Interviewer: What is the target?

Designer: A DUF3343 domain-containing protein from Proteinivorax. The site spans a helix, a neighbouring strand and the loop joining them, and mixes hydrophobic side chains with glutamates.

Interviewer: The target sequence is: MKKKLLITFPTTYDSIKAEEVLKQHDVSLRVRPVPREISSDCGLAIQCELDIEEQALRFLKENEVEVEGIHYI

The binder is a nanobody, which starts as: QVQLVESGGGLVQPRGSLRLSCAASGFTSFIARMSWYRQAPGKEREMVSTIFWFTGRKNYSDSVKGRFTISRDNAKNTVYLHMNSLKPEDTAVYYCNAKIGNENPWGQGTQVTVSS

Predicted starting complex, target first:
Amino acid sequence: MKKKLLITFPTTYDSIKAEEVLKQHDVSLRVRPVPREISSDCGLAIQCELDIEEQALRFLKENEVEVEGIHYI
Amino acid sequence: QVQLVESGGGLVQPRGSLRLSCAASGFTSFIARMSWYRQAPGKEREMVSTIFWFTGRKNYSDSVKGRFTISRDNAKNTVYLHMNSLKPEDTAVYYCNAKIGNENPWGQGTQVTVSS
Repeated sequence: MKKKLLITFPTTYDSIKAEEVLKQHDVSLRVRPVPREISSDCGLAIQCELDIEEQALRFLKENEVEVEGIHYI
Repeated sequence: QVQLVESGGGLVQPRGSLRLSCAASGFTSFIARMSWYRQAPGKEREMVSTIFWFTGRKNYSDSVKGRFTISRDNAKNTVYLHMNSLKPEDTAVYYCNAKIGNENPWGQGTQVTVSS
């Protein structure tokens, strides 16, 4: 089964900004709670298709959205 | 196992300069940030500066702003602290800390002493 990309953020503000930025660029995504296997912190993550990784990260970086982690689930 | 190794500490005159280095190794996880902390005798450990790895955003404590510069070399997983205009109150053990994956490792520390 092909893995999905999961992006985690240092703050809720960054996660909300990330959702906005990625949607503006037509990236299909799902907002979900960070899995406990990845972090004990409560927070939101963005799940998207692995094949969009380079583009998604580029959009986030260009819009100064900070990223805390990148995981393949 | 994640390791952080600091170097570059030493004895320096007031208004002098030093550059600290911290190299991270032993991981495959994403580096979220690297930070410098310091602890003077009888005081609590305090944050000095942080660099966020993805954007390169930098933060400084008020006590060092304008005098210290944090930077990084992504290829070497290394963070630097360039300390200028050093004062006796900058005397401390300087510690490297990072958030790498789900771990928050600390280095062993490097002594910086500013004296006449």

How do they meet?

Designer: All structures and binding outcomes here are computed predictions, not measurements. Numbering is sequential along each chain, with no antibody scheme. The binder's CDR1 loop lies against target residues Val67 to Ile70, CDR2 meets the helix and the loop around target Glu66, and CDR3 touches target Glu68.

Interviewer: Binder Phe52, in CDR2, rests against target Glu66. What's the effect of Phe52→Lys on binding?

Designer: Neutral, by prediction. Lysine still touches Glu66, though binder Phe54 no longer does. A positive charge here seems to bring no net gain, so the parent sequence, meaning the best design so far, stays.

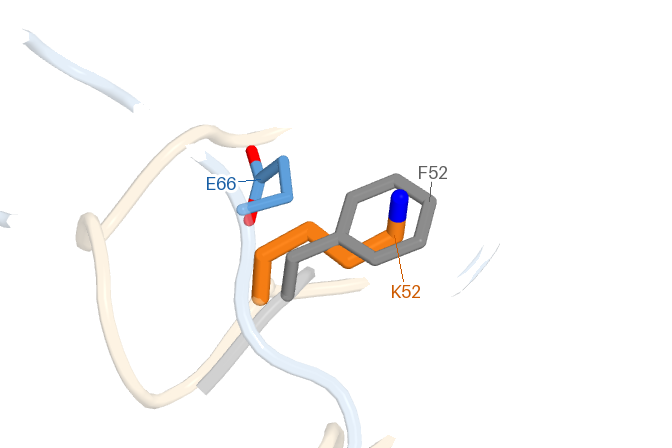
Phe52→Lys beside target Glu66, with the old side chain gray, the new one orange and target residues blue. In every panel, a dashed line is a polar contact in that particular model; only those that persist from model to model count as bonds in the text.

Interviewer: Binder Phe54, also in CDR2, nestles among target Leu57, Leu60, Lys61, Glu66 and Val67. Does Phe54→Pro improve on the parent sequence?

Designer: No, predicted binding declines sharply, and the mutant has no reliable placement. Proline probably leaves this largely hydrophobic patch unfilled and may distort the loop.

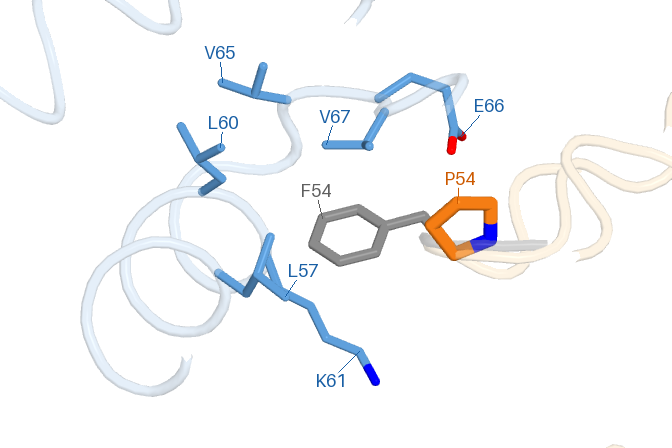
Phe54→Pro laid onto the parent's pose, with target Leu57, Leu60, Lys61 and Val67.

Interviewer: Back at the binder's ring beside target Glu66, does Phe52→Leu reduce affinity?

Designer: Yes, computed affinity falls steeply, with no clear binding arrangement. Since lysine is tolerated, the shorter, branched leucine may lack the necessary reach or shape.

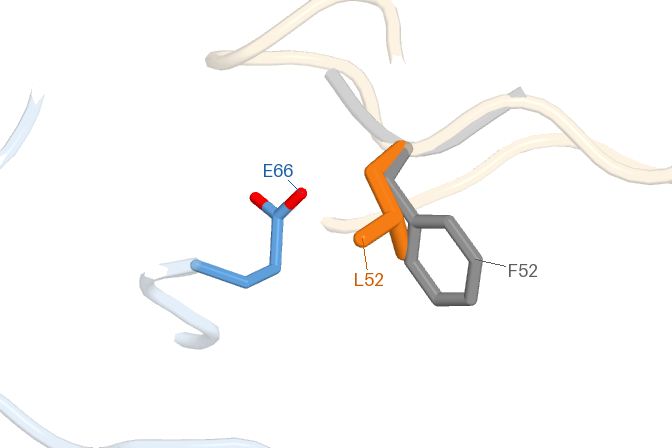
Phe52→Leu laid onto the parent's pose, with target Glu66.

Interviewer: Binder Ala32, in CDR1, touches target Glu68. Would Ala32→His help or hurt?

Designer: Hurt, and badly, in the prediction. No convincing complex emerges. Alanine sits close to the target's strand, where a ring probably has too little room.

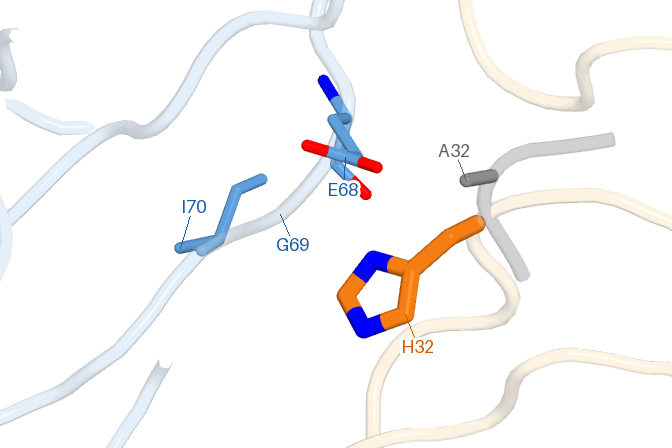
Ala32→His with target Glu68, Gly69 and Ile70.

Interviewer: Binder Thr55, in CDR2, touches and hydrogen-bonds to target Glu66. Suppose Thr55→Asp were present. Would this be a poorer binder?

Designer: Yes, a far poorer one is expected, and its position is uncertain. Aspartate would put a negative charge beside a glutamate, so repulsion is a likely cause.

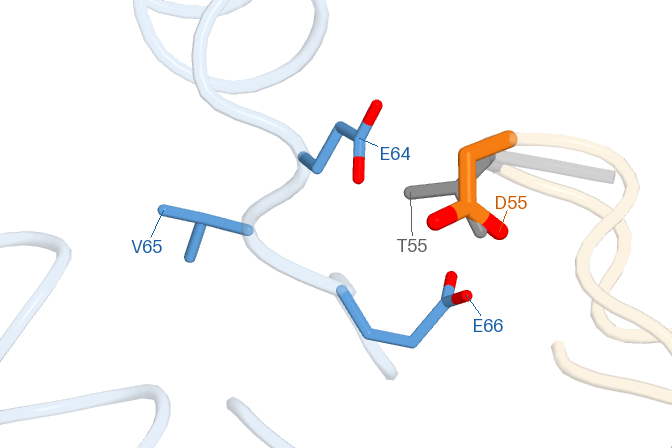
Thr55→Asp laid onto the parent's pose, with target Glu64, Val65 and Glu66.

Interviewer: The binder still has Phe52 against target Glu66. What's the effect of Phe52→Tyr?

Designer: Strongly positive, as modelled. Tyrosine keeps that contact and reaches target Pro10, while binder Arg57 gains a salt bridge to target Asp14. Keeping the ring and extending it with a polar tip may suit this polar edge of the site. This mutant becomes the parent sequence.

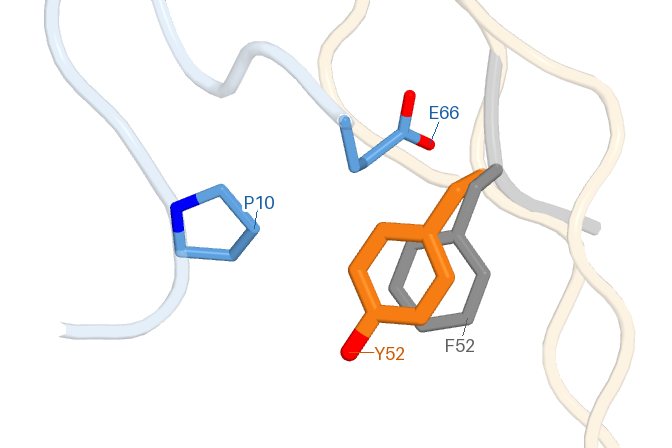
Phe52→Tyr with target Pro10 and Glu66.

Interviewer: Besides that salt bridge, binder Arg57 in CDR2 hydrogen-bonds to the backbone of target Glu64. Does Arg57→Gln improve binding over the new parent?

Designer: No, predicted binding is much weaker, without a dependable pose. Glutamine is shorter and uncharged, so losing the pairing with target Asp14 is a plausible reason.

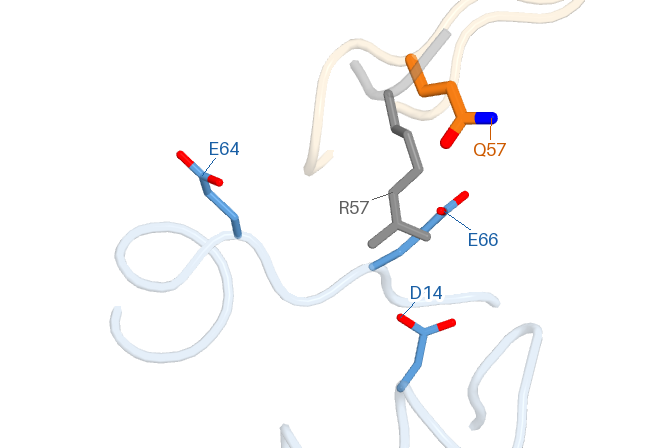
Arg57→Gln with target Asp14, Glu64 and Glu66.

Interviewer: Binder Phe54 still covers the patch around target Leu57, Leu60 and Val67. Does Phe54→Val reduce affinity?

Designer: Yes, expected affinity drops greatly, and the binder cannot be placed with confidence. Valine is hydrophobic, but it branches close to the backbone and is probably too short to fill the patch.

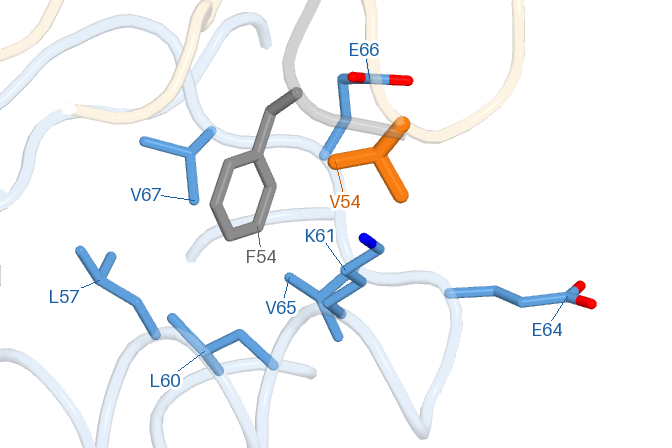
Phe54→Val with target Leu57, Leu60, Lys61 and Val67.

Interviewer: Would Phe54→Leu, at that same patch, help or hurt?

Designer: Help, according to the prediction. Leucine keeps target Leu57, Leu60, Lys61 and Val67, and has a backbone hydrogen bond with Glu66. The pose shifts: binder Arg33 gains a salt bridge to target Glu68, binder Phe30 trades target Glu68 and Gly69 for Leu57, and binder Ala32 moves from target Glu68 to Gly69. Longer than valine and smaller than phenylalanine, leucine may fill the patch while letting the binder settle. It is carried forward.

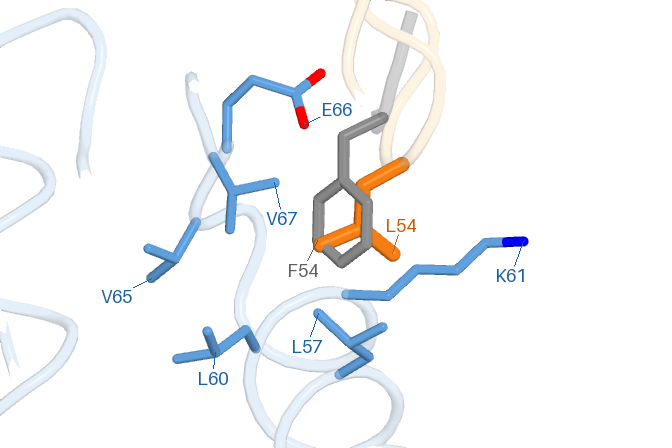
Phe54→Leu with target Leu57, Leu60, Lys61, Glu66 and Val67.

Interviewer: Binder Lys58, in CDR2, has no consistent contact with the target. With Lys58→Thr, would the binder be poorer?

Designer: No, it is predicted to be about as good as before. Threonine makes no lasting contact either, which probably explains why. The parent sequence keeps lysine.

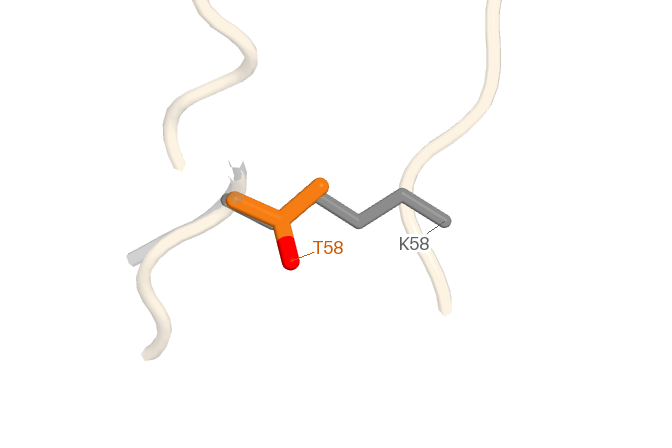
Lys58→Thr, with no target residue near enough to draw.

Interviewer: Binder Lys99, in CDR3, now lies against target Gly69 and His71. What's the effect of Lys99→Asn?

Designer: Positive, as computed. Asparagine hydrogen-bonds to both the backbone and the side chain of target Glu68, while binder Phe30 loses touch with target Val67. The short amide seems better placed for these bonds than a long, flexible lysine. This replacement joins the parent sequence.

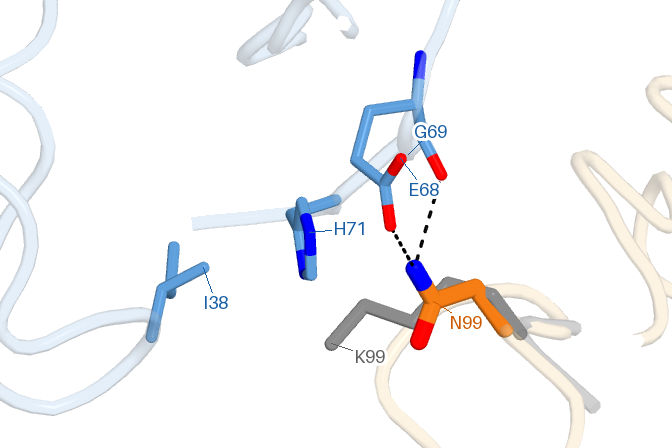
Lys99→Asn with target Ile38, Glu68, Gly69 and His71.

Interviewer: Binder Phe30, in CDR1, spans target Leu57 and Ile70. Does Phe30→Val improve binding?

Designer: No, modelled binding declines. Valine keeps Ile70 but loses Leu57. Binder Ser29 and Ala32 pick up target Tyr72 and Ile70 respectively, but that apparently fails to make up for a ring that bridges helix and strand.

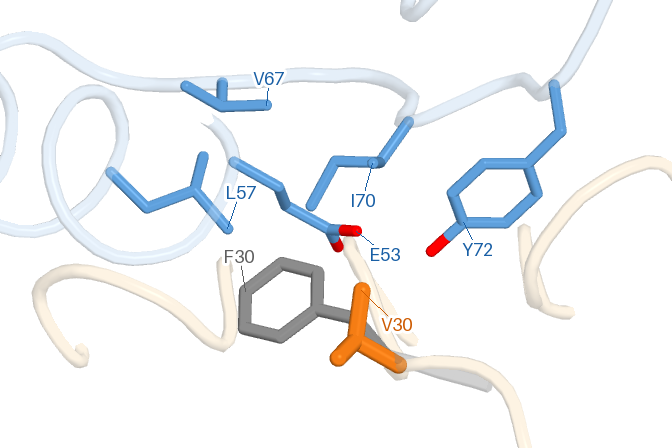
Phe30→Val with target Glu53, Leu57, Val67, Ile70 and Tyr72.

Interviewer: Binder Leu54 sits among target Leu57, Leu60, Lys61 and Val67. Does Leu54→Tyr reduce affinity?

Designer: Yes, predicted affinity decreases a great deal, and no trustworthy pose remains. Phenylalanine already fares less well than leucine here, and a hydroxyl probably adds unwelcome length and polarity.

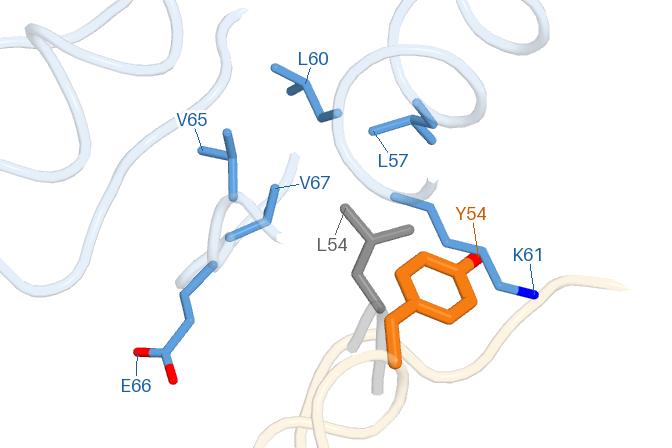
Leu54→Tyr with target Leu57, Leu60, Lys61 and Val67.

Interviewer: Binder Thr55 now touches target Glu64 and Glu66, with both side-chain and backbone hydrogen bonds to the latter. Would Thr55→Ile help or hurt?

Designer: Neither, really, in the prediction. Isoleucine loses the side-chain bond, keeps the backbone one and additionally touches target Lys61 and Val65. Binder Gly56 and Arg57 gain backbone hydrogen bonds with target Glu66. The gains may simply offset the loss, and threonine stays.

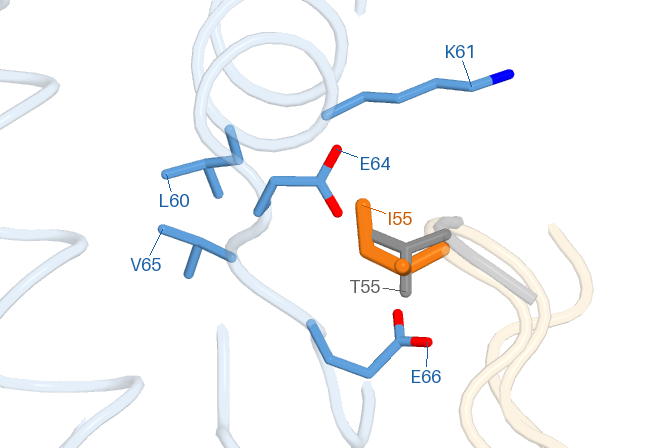
Thr55→Ile with target Leu60, Lys61, Glu64, Val65 and Glu66.

Interviewer: Binder Ala32 rests on target Gly69. Suppose Ala32→Ile were present. Would the binder be poorer?

Designer: Yes, far poorer, by prediction. Isoleucine touches target Val67 through Ile70, but binder Phe30 loses target Ile70, and binder Leu54 leaves target Leu57 and Leu60 for Glu64 and Glu66. The added bulk seems to pry its neighbours off their hydrophobic partners, so more contact at one position can cost the whole interface.

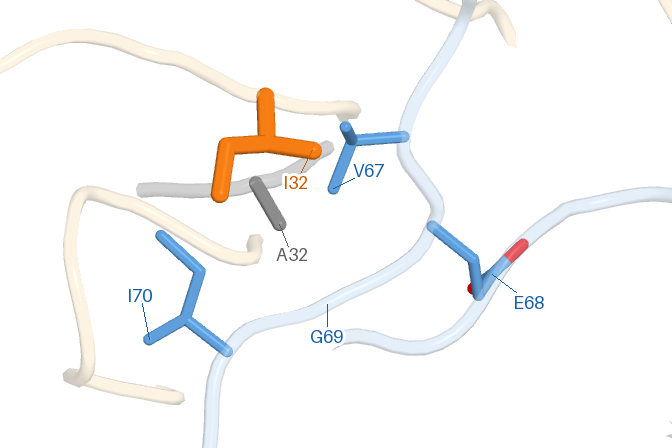
Ala32→Ile with target Val67, Glu68, Gly69 and Ile70.

Interviewer: Binder Arg57 pairs with target Asp14 and leans on target Glu66. What's the effect of Arg57→Ile?

Designer: Strongly negative, as modelled, with no well-defined complex. As with glutamine, the likely problem is removing a long, positive side chain from between acidic residues.

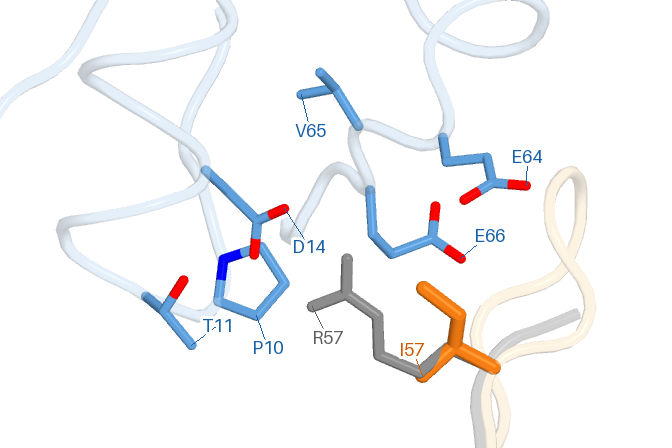
Arg57→Ile laid onto the parent's pose, with target Pro10, Asp14, Glu64 and Glu66.

Interviewer: Which design comes out best overall?

Designer: The one carrying Phe52→Tyr/Phe54→Leu/Lys99→Asn. It is predicted to bind far better than the start, with a confidently modelled interface.

Its sequence is: QVQLVESGGGLVQPRGSLRLSCAASGFTSFIARMSWYRQAPGKEREMVSTIYWLTGRKNYSDSVKGRFTISRDNAKNTVYLHMNSLKPEDTAVYYCNANIGNENPWGQGTQVTVSS

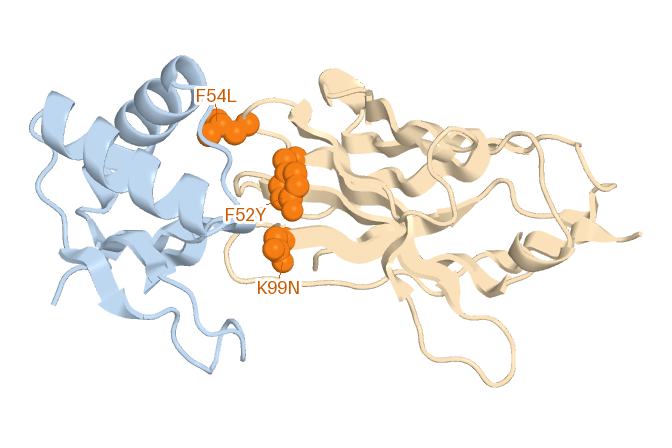
The final complex, with the target pale blue, the binder pale orange and the side chains from Phe52→Tyr/Phe54→Leu/Lys99→Asn as orange spheres.

Interviewer: What does this target want from a binder?

Designer: The predictions favor a closely fitted hydrophobic centre. That means leucine at binder position 54, against target Leu57, Leu60 and Val67, a large side chain such as phenylalanine at 30 to span target Leu57 and Ile70, and a small alanine at 32 against the strand.

Around it, they favor partners for the target's acidic residues. Binder Arg57 pairs with target Asp14, and binder Tyr52, Asn99 and Arg33 all bond to target Glu68 in the final model, although no mutant tests Arg33. Binder position 55, beside target Glu66, accepts threonine or isoleucine.

On the binder, the predictions argue against bulk at 32, valine at 30, leucine at 52, a negative charge at 55, losing the arginine at 57, and proline, valine or tyrosine at 54.